Client: The target is an ArnR1-like winged helix-turn-helix domain-containing protein from Sulfolobaceae.

Target sequence: MTNYNLDPKSTELEVLEYLSVKGRDRAANISRATGLNNKTVWQSLQRLTETGMVVKDEFDVYSITESGKEAVAQLKSDKKMKMRYLAAKIARHVDEIDEDEIDTLEKLEKEIRKDT

Starting antibody Fv, numbered sequentially along each chain: VH: EVQLQQSGPELVQPGASVKISCKTSGYSSKKKFIHWVKQSHGKSLEWIGGINPYVEIASYKQSFKDKATLTVDKSSSTAYMELNSLTSEDSAVYYCATFRLAYWGQGTLVTVSA VL: DILLTQSPAILSVSPGERVSFSCRASQSVLFVLHWFQQRINGSPRLLIEYAEDLQSGIPSRFSGSGSGTDFTLTINSVESEDIADYYCQQTFTYDETFGSGTKLEIK

Backbone model:
């Protein structure tokens, strides 16, 4: 399957993944729901619109396209891309992580590396 | 380098249609949205709409929905805009642009004979 | 439809002077406003995105500021190559609009 030119660490992919679940939403709601700042969300949506991953309607609502859904599905099917995406997303949202989530990350890291 | 090459000037009669081409080159991704912009003589710019050549989905400014039709030919990396039912108010320079309006074609002058 | 009003219509300055271009929106566009330069017989050239983000290859004498309804493009020290028309554009709404334009003349 032809890959899409989305960086797995990008905020574009976080915005697109949100819309794959929600279907459609406005920029302000996306910012509130993801925790990404407004400018980051606007720039992400512009790039996604330019590449055909989302479309904006006359009511300023963004909807994911079939191309966007395929990009999210490709992300989920590629374990290396998915790990890079999740790591970047967690890093962007560190202020929202509690001690139980830190413990979970430590367990995962230990399982991957075996104490190197 | 990114280049957009537009078709040459058009002199047309009222009521006719015209089809303007915009051939893109100098970048590997054929997924970039192509915008179309109108500029009447001595006036500001007007966004007409745009089309993503990969998914072939067009978006139009409401005032141009019945005036313009946007299409693409993926094999030649060429976008097209067709303007129908031309009047003297359609006389303008028409631009194509890409990369969020960072790169522009040279413009195509359309003159509708009075 | 969001109206972008640029004032004045014509600015006439001497080389080396600082000049500012005003763009006022009929309603808030947050920071989703961009600036373009168009020299005579030329295509538009993107200068600034999102109110203040200078595009690659644009001289540092250009800067942008503002938010909401009031935006400013500034040239710190005008050069003869800056003779052009300047336009603002909002892409906050689906029906994107351009401003009325300001012509820069050098004395």
């Amino acid at each position: 399957m032809t890959n899409y030119n989305l960086d797995p660490k990008s905020t574009e992919l976080e915005v697109l993944e949100y819309l794959s679940v929600k279907g459609r939403d406005r920029a302000a709601n996306i910012s509130r729901a993801t925790g990404l700042n407004n400018k980051t969300v606007w720039q992400s949506l512009q790039r996604l619109t330019e590449t055909g991953m989302v479309v904006k309607d006359e009511f300023d609502v963004y909807s994911i396209t079939e191309s966007g859904k395929e990009a999210v599905a490709q992300l989920k099917s590629d374990k290396k891309m998915k790990m890079r995406y999740l790591a970047a997303k967690i890093a962007r949202h560190v202020d929202e992580i509690d001690e139980d989530e830190i413990d979970t990350l430590e367990k995962l890291e230990k399982e991957i590396r075996k104490d190197t | 380098e990114v280049q957009l090459q537009q078709s040459g000037p058009e002199l047309v009669q009222p009521g006719a249609s015209v089809k303007i081409s915009c051939k893109t080159s100098g970048y590997s991704s054929k997924k970039k949205f192509i915008h179309w912009v109108k500029q009447s003589h001595g006036k500001s710019l007007e966004w007409i709409g745009g089309i993503n050549p990969y998914v072939e989905i067009a978006s139009y400014k409401q005032s141009f929905k019945d005036k313009a039709t946007l299409t693409v030919d993926k094999s030649s990396s060429t976008a097209y805009m067709e303007l129908n039912s031309l009047t003297s108010e359609d006389s303008a320079v028409y631009y194509c642009a890409t990369f969020r309006l960072a790169y522009w074609g040279q413009g195509t002058l359309v003159t509708v004979s009075a | 439809d969001i109206l972008l009003t640029q004032s004045p219509a014509i600015l006439s300055v001497s080389p080396g002077e600082r000049v500012s271009f005003s763009c006022r929106a009929s309603q808030s566009v947050l920071f989703v406003l961009h600036w373009f330069q168009q020299r005579i017989n030329g295509s538009p050239r993107l200068l600034i995105e999102y109110a203040e983000d200078l595009q690659s290859g644009i001289p540092s004498r250009f800067s942008g500021s503002g938010s909401g309804t009031d935006f400013t493009l500034t040239i710190n020290s005008v050069e003869s190559e800056d003779i052009a028309d300047y336009y603002c554009q909002q892409t906050f709404t689906y029906d994107e609009t351009f401003g009325s334009g300001t012509k820069l003349e050098i004395k």

Consultant: All structures and outcomes here are computational predictions of the interface, not measurements.

Client: The first trial is VL p.Thr93His, in CDR-L3, where threonine grazes target Lys56 and Asp60. Is it worth it?

Consultant: Probably not; predicted binding falls sharply, and no reliable pose emerges. A ring may fit poorly here, though such faint contacts explain little.

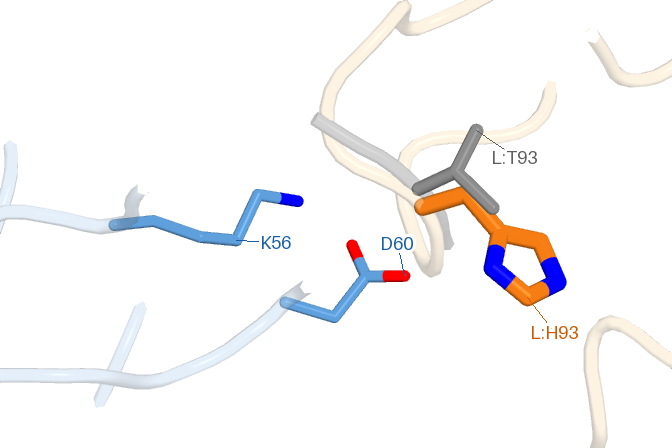
VL p.Thr93His near target Lys56 and Asp60, with the old side chain gray, the new one orange and target residues blue. These views use one predicted model apiece and draw its polar contacts as dashes; the text goes by what most predictions agree on, which may be fewer bonds.

Client: Evaluate VH p.His35Asp + p.Asn52Lys. His35 hydrogen-bonds to target Glu50, while Asn52 bonds to its backbone and rests on Gly52.

Consultant: It probably underperforms the start by far. Its placement is uncertain. Aspartate could repel Glu50, and lysine may be too long for the backbone bond.

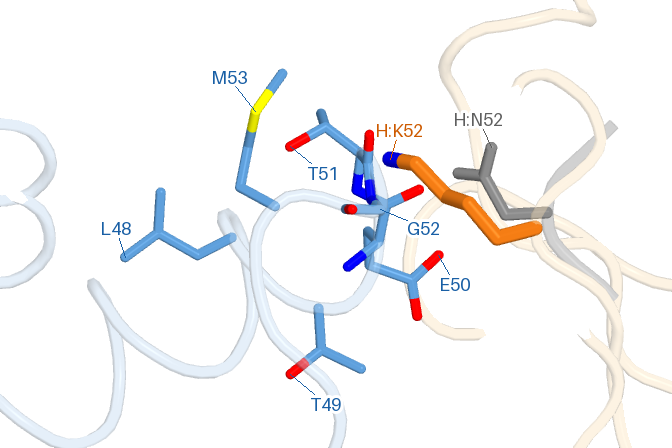
VH p.Asn52Lys overlaid on the earlier pose, near target Glu50 and Gly52.

Client: Would VH p.Lys32Val + p.Asn52Val give me a better binder? Lys32, in CDR-H1, only brushes target Glu50 and Thr51; Asn52 holds that backbone bond.

Consultant: Yes, a much better one is predicted, and it becomes the current lead. Val32 packs against target Leu6, while Val52 keeps Gly52 but loses the bond. VH Val2 and Phe99 gain target Tyr4, and VH Ile57 reaches Thr65. The added hydrophobic contact may explain the gain.

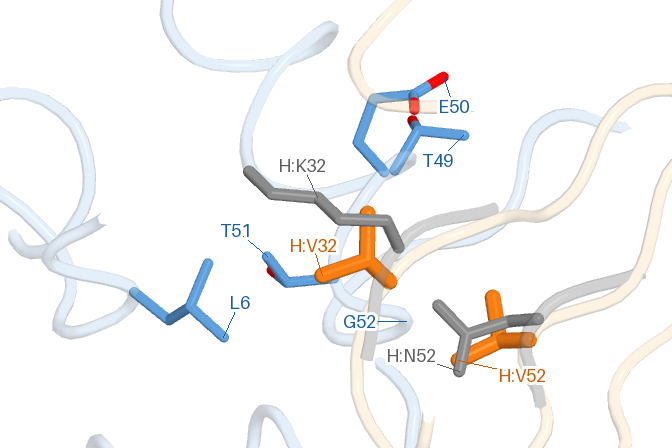
VH p.Lys32Val + p.Asn52Val with target Leu6, Glu50 and Gly52.

Client: Consider VH p.Ser59Lys + VL p.Phe92Trp. Ser59 skims target Val55; Phe92 lies against Trp42 and makes a backbone hydrogen bond with Lys56. What happens to binding?

Consultant: It drops steeply in the prediction, with no dependable pose. Either larger side chain might crowd the interface.

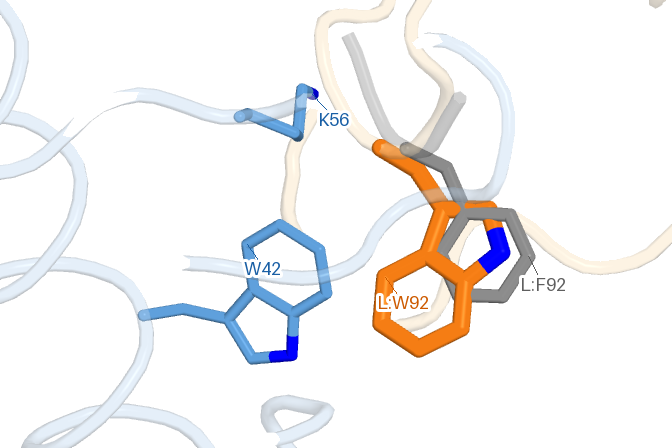
VL p.Phe92Trp beside target Trp42 and Lys56.

Client: Does VH p.Val52Asn + VL p.Phe92Tyr lose affinity? Val52 touches target Gly52, and Phe92 holds Trp42 and Lys56.

Consultant: No, it gains predicted affinity and becomes the current lead. Asn52 restores the bond to target Glu50's backbone, and Tyr92 keeps both contacts. VH Tyr54 gains Ser67, VH Val55 gains Gly52 and VL Tyr50 gains Trp42, while VH Ile57 loses Thr65. The restored bond plausibly helps, but neither substitution is isolated.

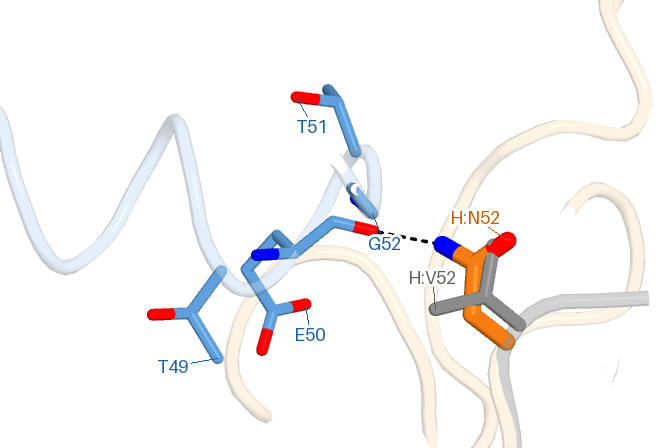
VH p.Val52Asn near target Glu50 and Gly52.

Client: Is VH p.Tyr103Leu + VL p.Tyr92Asp worthwhile? Tyr103, in CDR-H3, hydrogen-bonds to target Tyr4; Tyr92 sits on Trp42.

Consultant: Probably not; a large loss of binding is predicted, without a settled pose. Leucine cannot make the side-chain bond, and aspartate offers little surface to tryptophan.

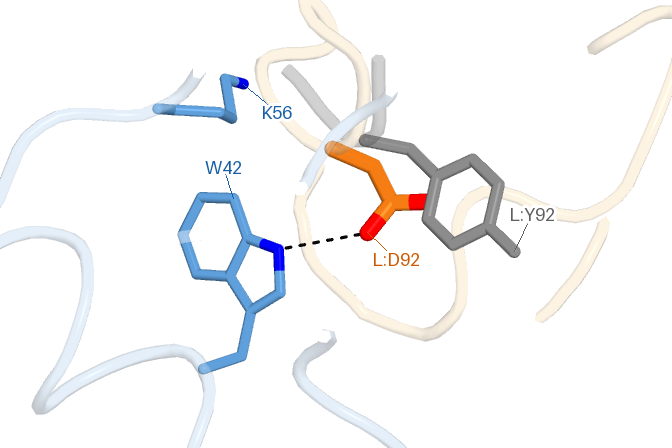
VL p.Tyr92Asp with target Trp42 and Lys56.

Client: How does VL p.Asp53Glu + p.Tyr94Asp compare? Asp53, in CDR-L2, forms a salt bridge with target Lys39 and a hydrogen bond with Gln43. Tyr94 covers Lys56, Asp57 and Glu58, with a backbone bond to Asp60.

Consultant: It probably falls far below the current lead. No trustworthy arrangement is found. Aspartate faces an acidic stretch, and the longer glutamate may misalign the salt bridge.

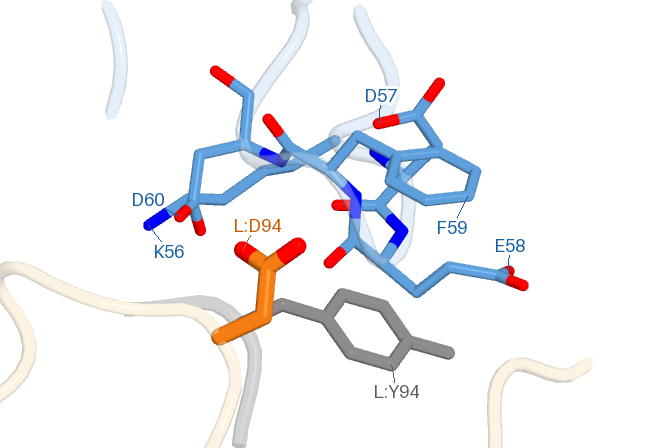
VL p.Tyr94Asp overlaid on the earlier pose, along target Lys56 to Asp60.

Client: Would ordering VL p.Glu49Gln + p.Thr93Tyr improve things? Framework Glu49 grazes target Gln46, as Thr93 does Lys56 and Asp60.

Consultant: No, a worse binder is expected. Both new residues stay peripheral, and VL Tyr50 gains a bond to target Trp42's backbone, so the contacts leave the decline unexplained.

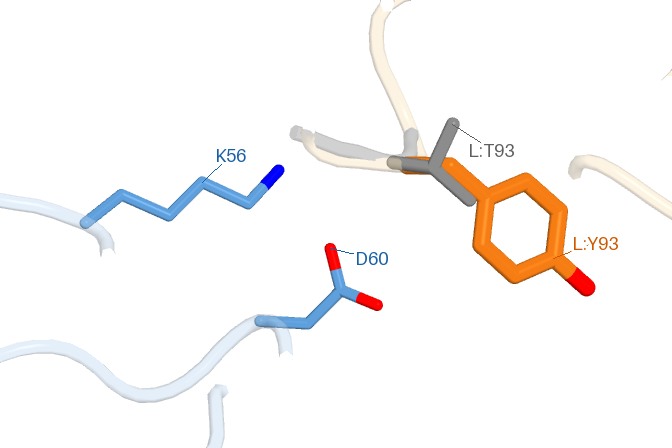
VL p.Thr93Tyr near target Lys56 and Asp60.

Client: Consider VH p.Val55Tyr + p.Tyr103Ile. Val55, in CDR-H2, rests on target Gly52, and Tyr103 bonds to Tyr4. Does it raise, lower or preserve binding?

Consultant: It lowers predicted binding greatly. Tyr55 keeps target Gly52, adds Glu66 and hydrogen-bonds to Ser67. However, Ile103 makes no lasting contact and VH Asn52 leaves Gly52. Losing the Tyr4 bond may outweigh the additions.

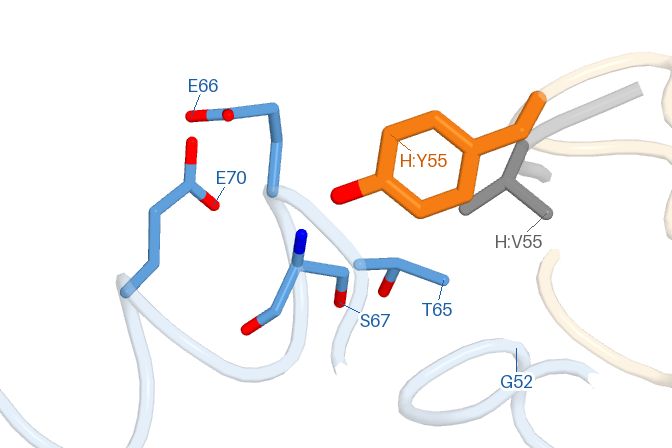
VH p.Val55Tyr with target Gly52, Glu66 and Ser67.

Client: Does VL p.Tyr92Thr + p.Tyr94Val cost affinity? Both tyrosines contact target Lys56, with Tyr92 also on Trp42 and Tyr94 on Asp57, Glu58 and Asp60.

Consultant: Yes, the predicted loss is large. Both positions release target Lys56 while keeping their other partners. VL Leu30 gains Trp42 and VL Thr93 gains Asp60, but VH contacts with Tyr4 and Gly52 thin out. The smaller residues may let the Fv shift.

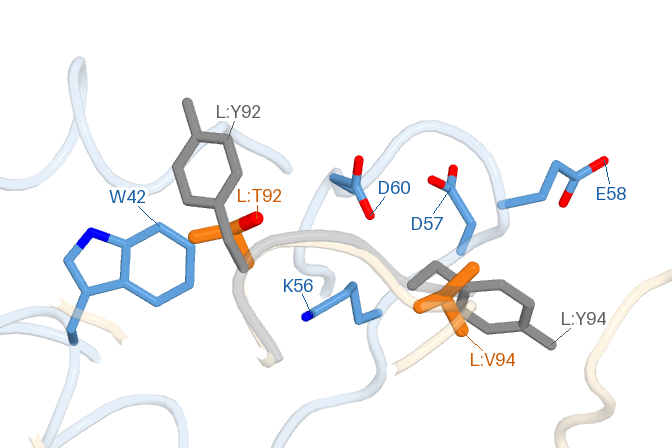
VL p.Tyr92Thr + p.Tyr94Val with target Trp42, Lys56, Asp57, Glu58 and Asp60.

Client: I'm thinking about VH p.Ser28Ile + VL p.Tyr50Val. Ser28 has no steady partner; Tyr50, in CDR-L2, lies against target Trp42 and Gln43. Worth it?

Consultant: Probably not; modelled binding is much weaker. Ile28 reaches target Tyr4 and Leu6, but VH Tyr27 loses Tyr4. Val50 touches Lys39 and Trp42 and gives up Gln43, perhaps covering this helix less well than a ring.

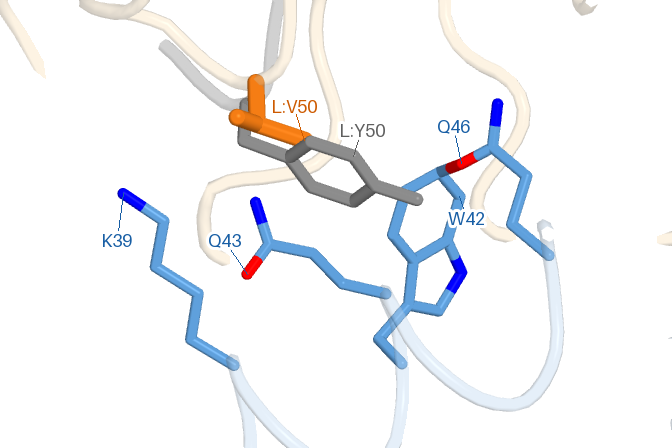
VL p.Tyr50Val near target Lys39, Trp42 and Gln43.

Client: Evaluate VL p.Tyr92Glu, replacing the tyrosine that contacts target Trp42 and Lys56.

Consultant: It probably trails the current lead badly, and no convincing pose forms. This lone substitution suggests that a carboxylate cannot replace a ring against target Trp42, even with Lys56 nearby.

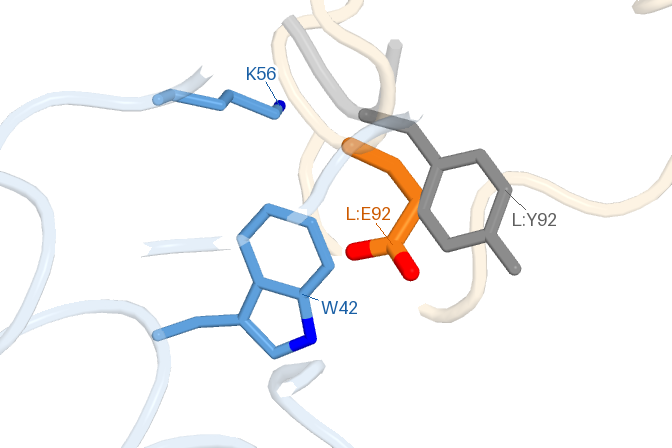
VL p.Tyr92Glu overlaid on the earlier pose, beside target Trp42 and Lys56.

Client: Would VH p.Asn52Leu + VL p.Val32Trp make a better binder? Asn52 engages target Glu50 and Gly52; VL Val32, in CDR-L1, touches Trp42.

Consultant: No, a far worse one is predicted, with its position unresolved. An earlier lead managed without the asparagine's bond, so crowding by either replacement seems likelier than that loss alone.

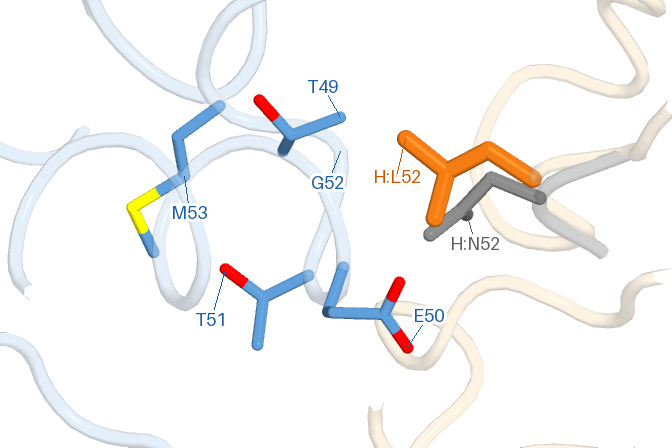
VH p.Asn52Leu overlaid on the earlier pose, near target Glu50 and Gly52.

Client: Consider VL p.Tyr50Arg, at the ring on target Trp42 and Gln43. Which way does binding go?

Consultant: Sharply down in the prediction, with no credible pose. Arginine probably sacrifices aromatic packing and brings positive charge near target Lys39.

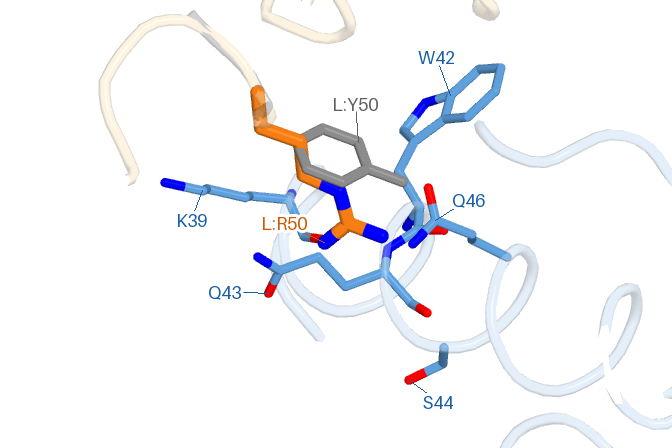
VL p.Tyr50Arg overlaid on the earlier pose, near target Lys39, Trp42 and Gln43.

Client: Does VH p.Arg100Gln + VL p.Tyr94Asn lose affinity? Arg100, in CDR-H3, lies on target Gln46 and Glu50, with a backbone bond to the latter. Tyr94 spans Lys56 to Glu58 and bonds to Asp60.

Consultant: Yes, much predicted affinity is lost, and the pose is unreliable. Both replacements offer less packing surface, and glutamine removes a positive charge beside target Glu50.

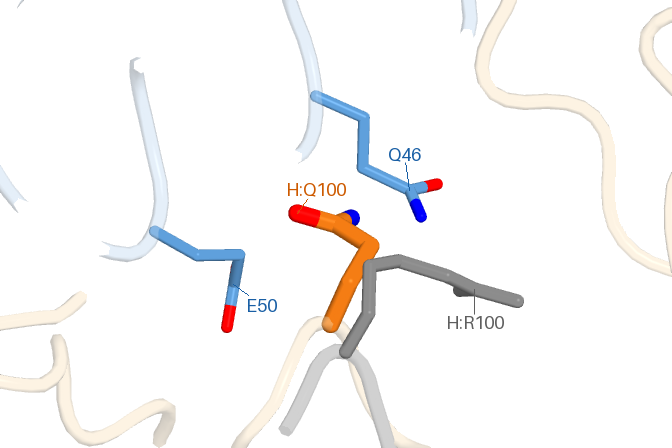
VH p.Arg100Gln overlaid on the earlier pose, with target Gln46 and Glu50.

Client: Is VH p.Phe33Tyr + VL p.Glu49Met worth trying? Phe33, in CDR-H1, packs against target Glu50, and their backbones hydrogen-bond. Glu49 brushes Gln46.

Consultant: Not for binding; little change is expected. Tyr33 keeps both interactions and Met49 remains marginal, so the interface appears to tolerate the pair.

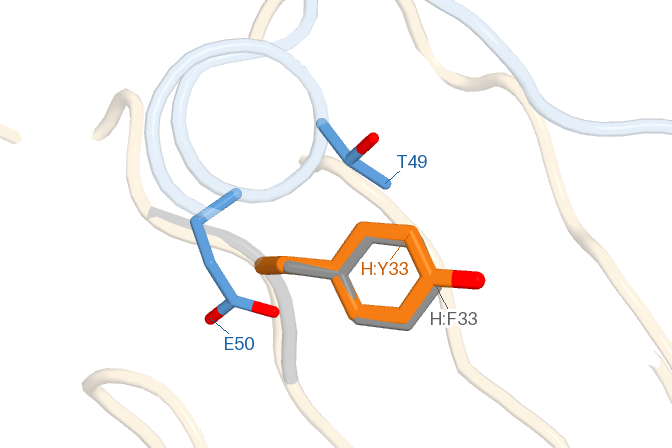
VH p.Phe33Tyr near target Thr49 and Glu50.

Client: Evaluate VH p.Phe33Met, changing that same ring on target Glu50.

Consultant: It probably outperforms the current lead, and replaces it. Met33 keeps the packing and backbone bond, while VL Tyr50 gains a bond to target Trp42's backbone. Flexible methionine may let the chains settle better, though that bond also appears in a poorer variant.

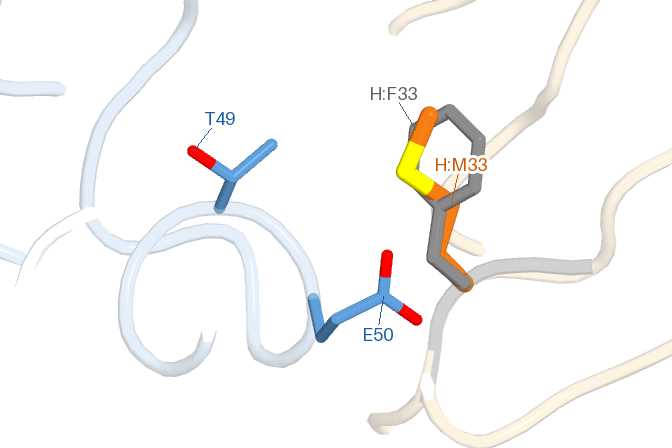
VH p.Phe33Met beside target Thr49 and Glu50.

Client: Which design is best overall?

Consultant: That one, carrying VH p.Lys32Val + VH p.Phe33Met + VL p.Phe92Tyr. It has a confidently modelled interface and is predicted to bind far better than the start.

Final sequence: VH: EVQLQQSGPELVQPGASVKISCKTSGYSSKKVMIHWVKQSHGKSLEWIGGINPYVEIASYKQSFKDKATLTVDKSSSTAYMELNSLTSEDSAVYYCATFRLAYWGQGTLVTVSA VL: DILLTQSPAILSVSPGERVSFSCRASQSVLFVLHWFQQRINGSPRLLIEYAEDLQSGIPSRFSGSGSGTDFTLTINSVESEDIADYYCQQTYTYDETFGSGTKLEIK

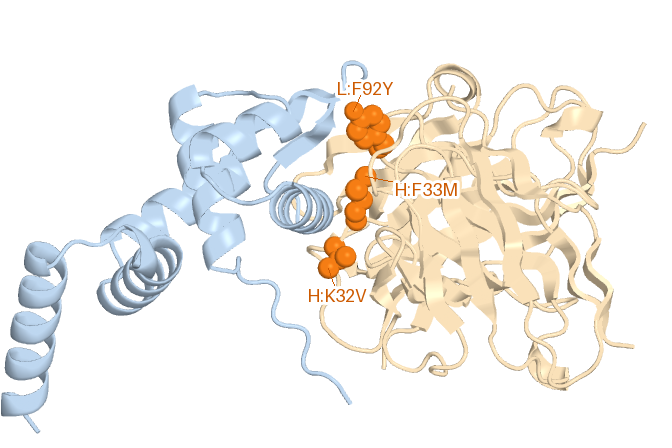
The final complex, with the target pale blue, the binder pale orange and side chains differing from the start as orange spheres.

Client: What does this target want from a binder?

Consultant: The predictions favor aromatic and hydrophobic packing around target Trp42, from VL Phe31, Val32, Tyr50 and Tyr92, with VL Asp53 pairing with Lys39. Along target Lys56 to Asp60, they favor VL Tyr94 and backbone bonds from VL positions 91, 92 and 94.

Around target Glu50, they favor flexible VH Met33, hydrogen-bonding His35 and Asn52, and long, positive Arg100. Target Leu6 suits a small hydrophobe at VH position 32, while Tyr4 takes packing from VH Val2, Tyr27 and Phe99 and a hydrogen bond from Tyr103.

They argue against VL p.Tyr50Arg, p.Tyr92Glu and p.Thr93His, each harmful alone. Shrinking VL Tyr94, replacing VH Tyr103 with an aliphatic residue or adding bulk beside target Trp42 also looks unfavorable, though that evidence comes only from paired substitutions.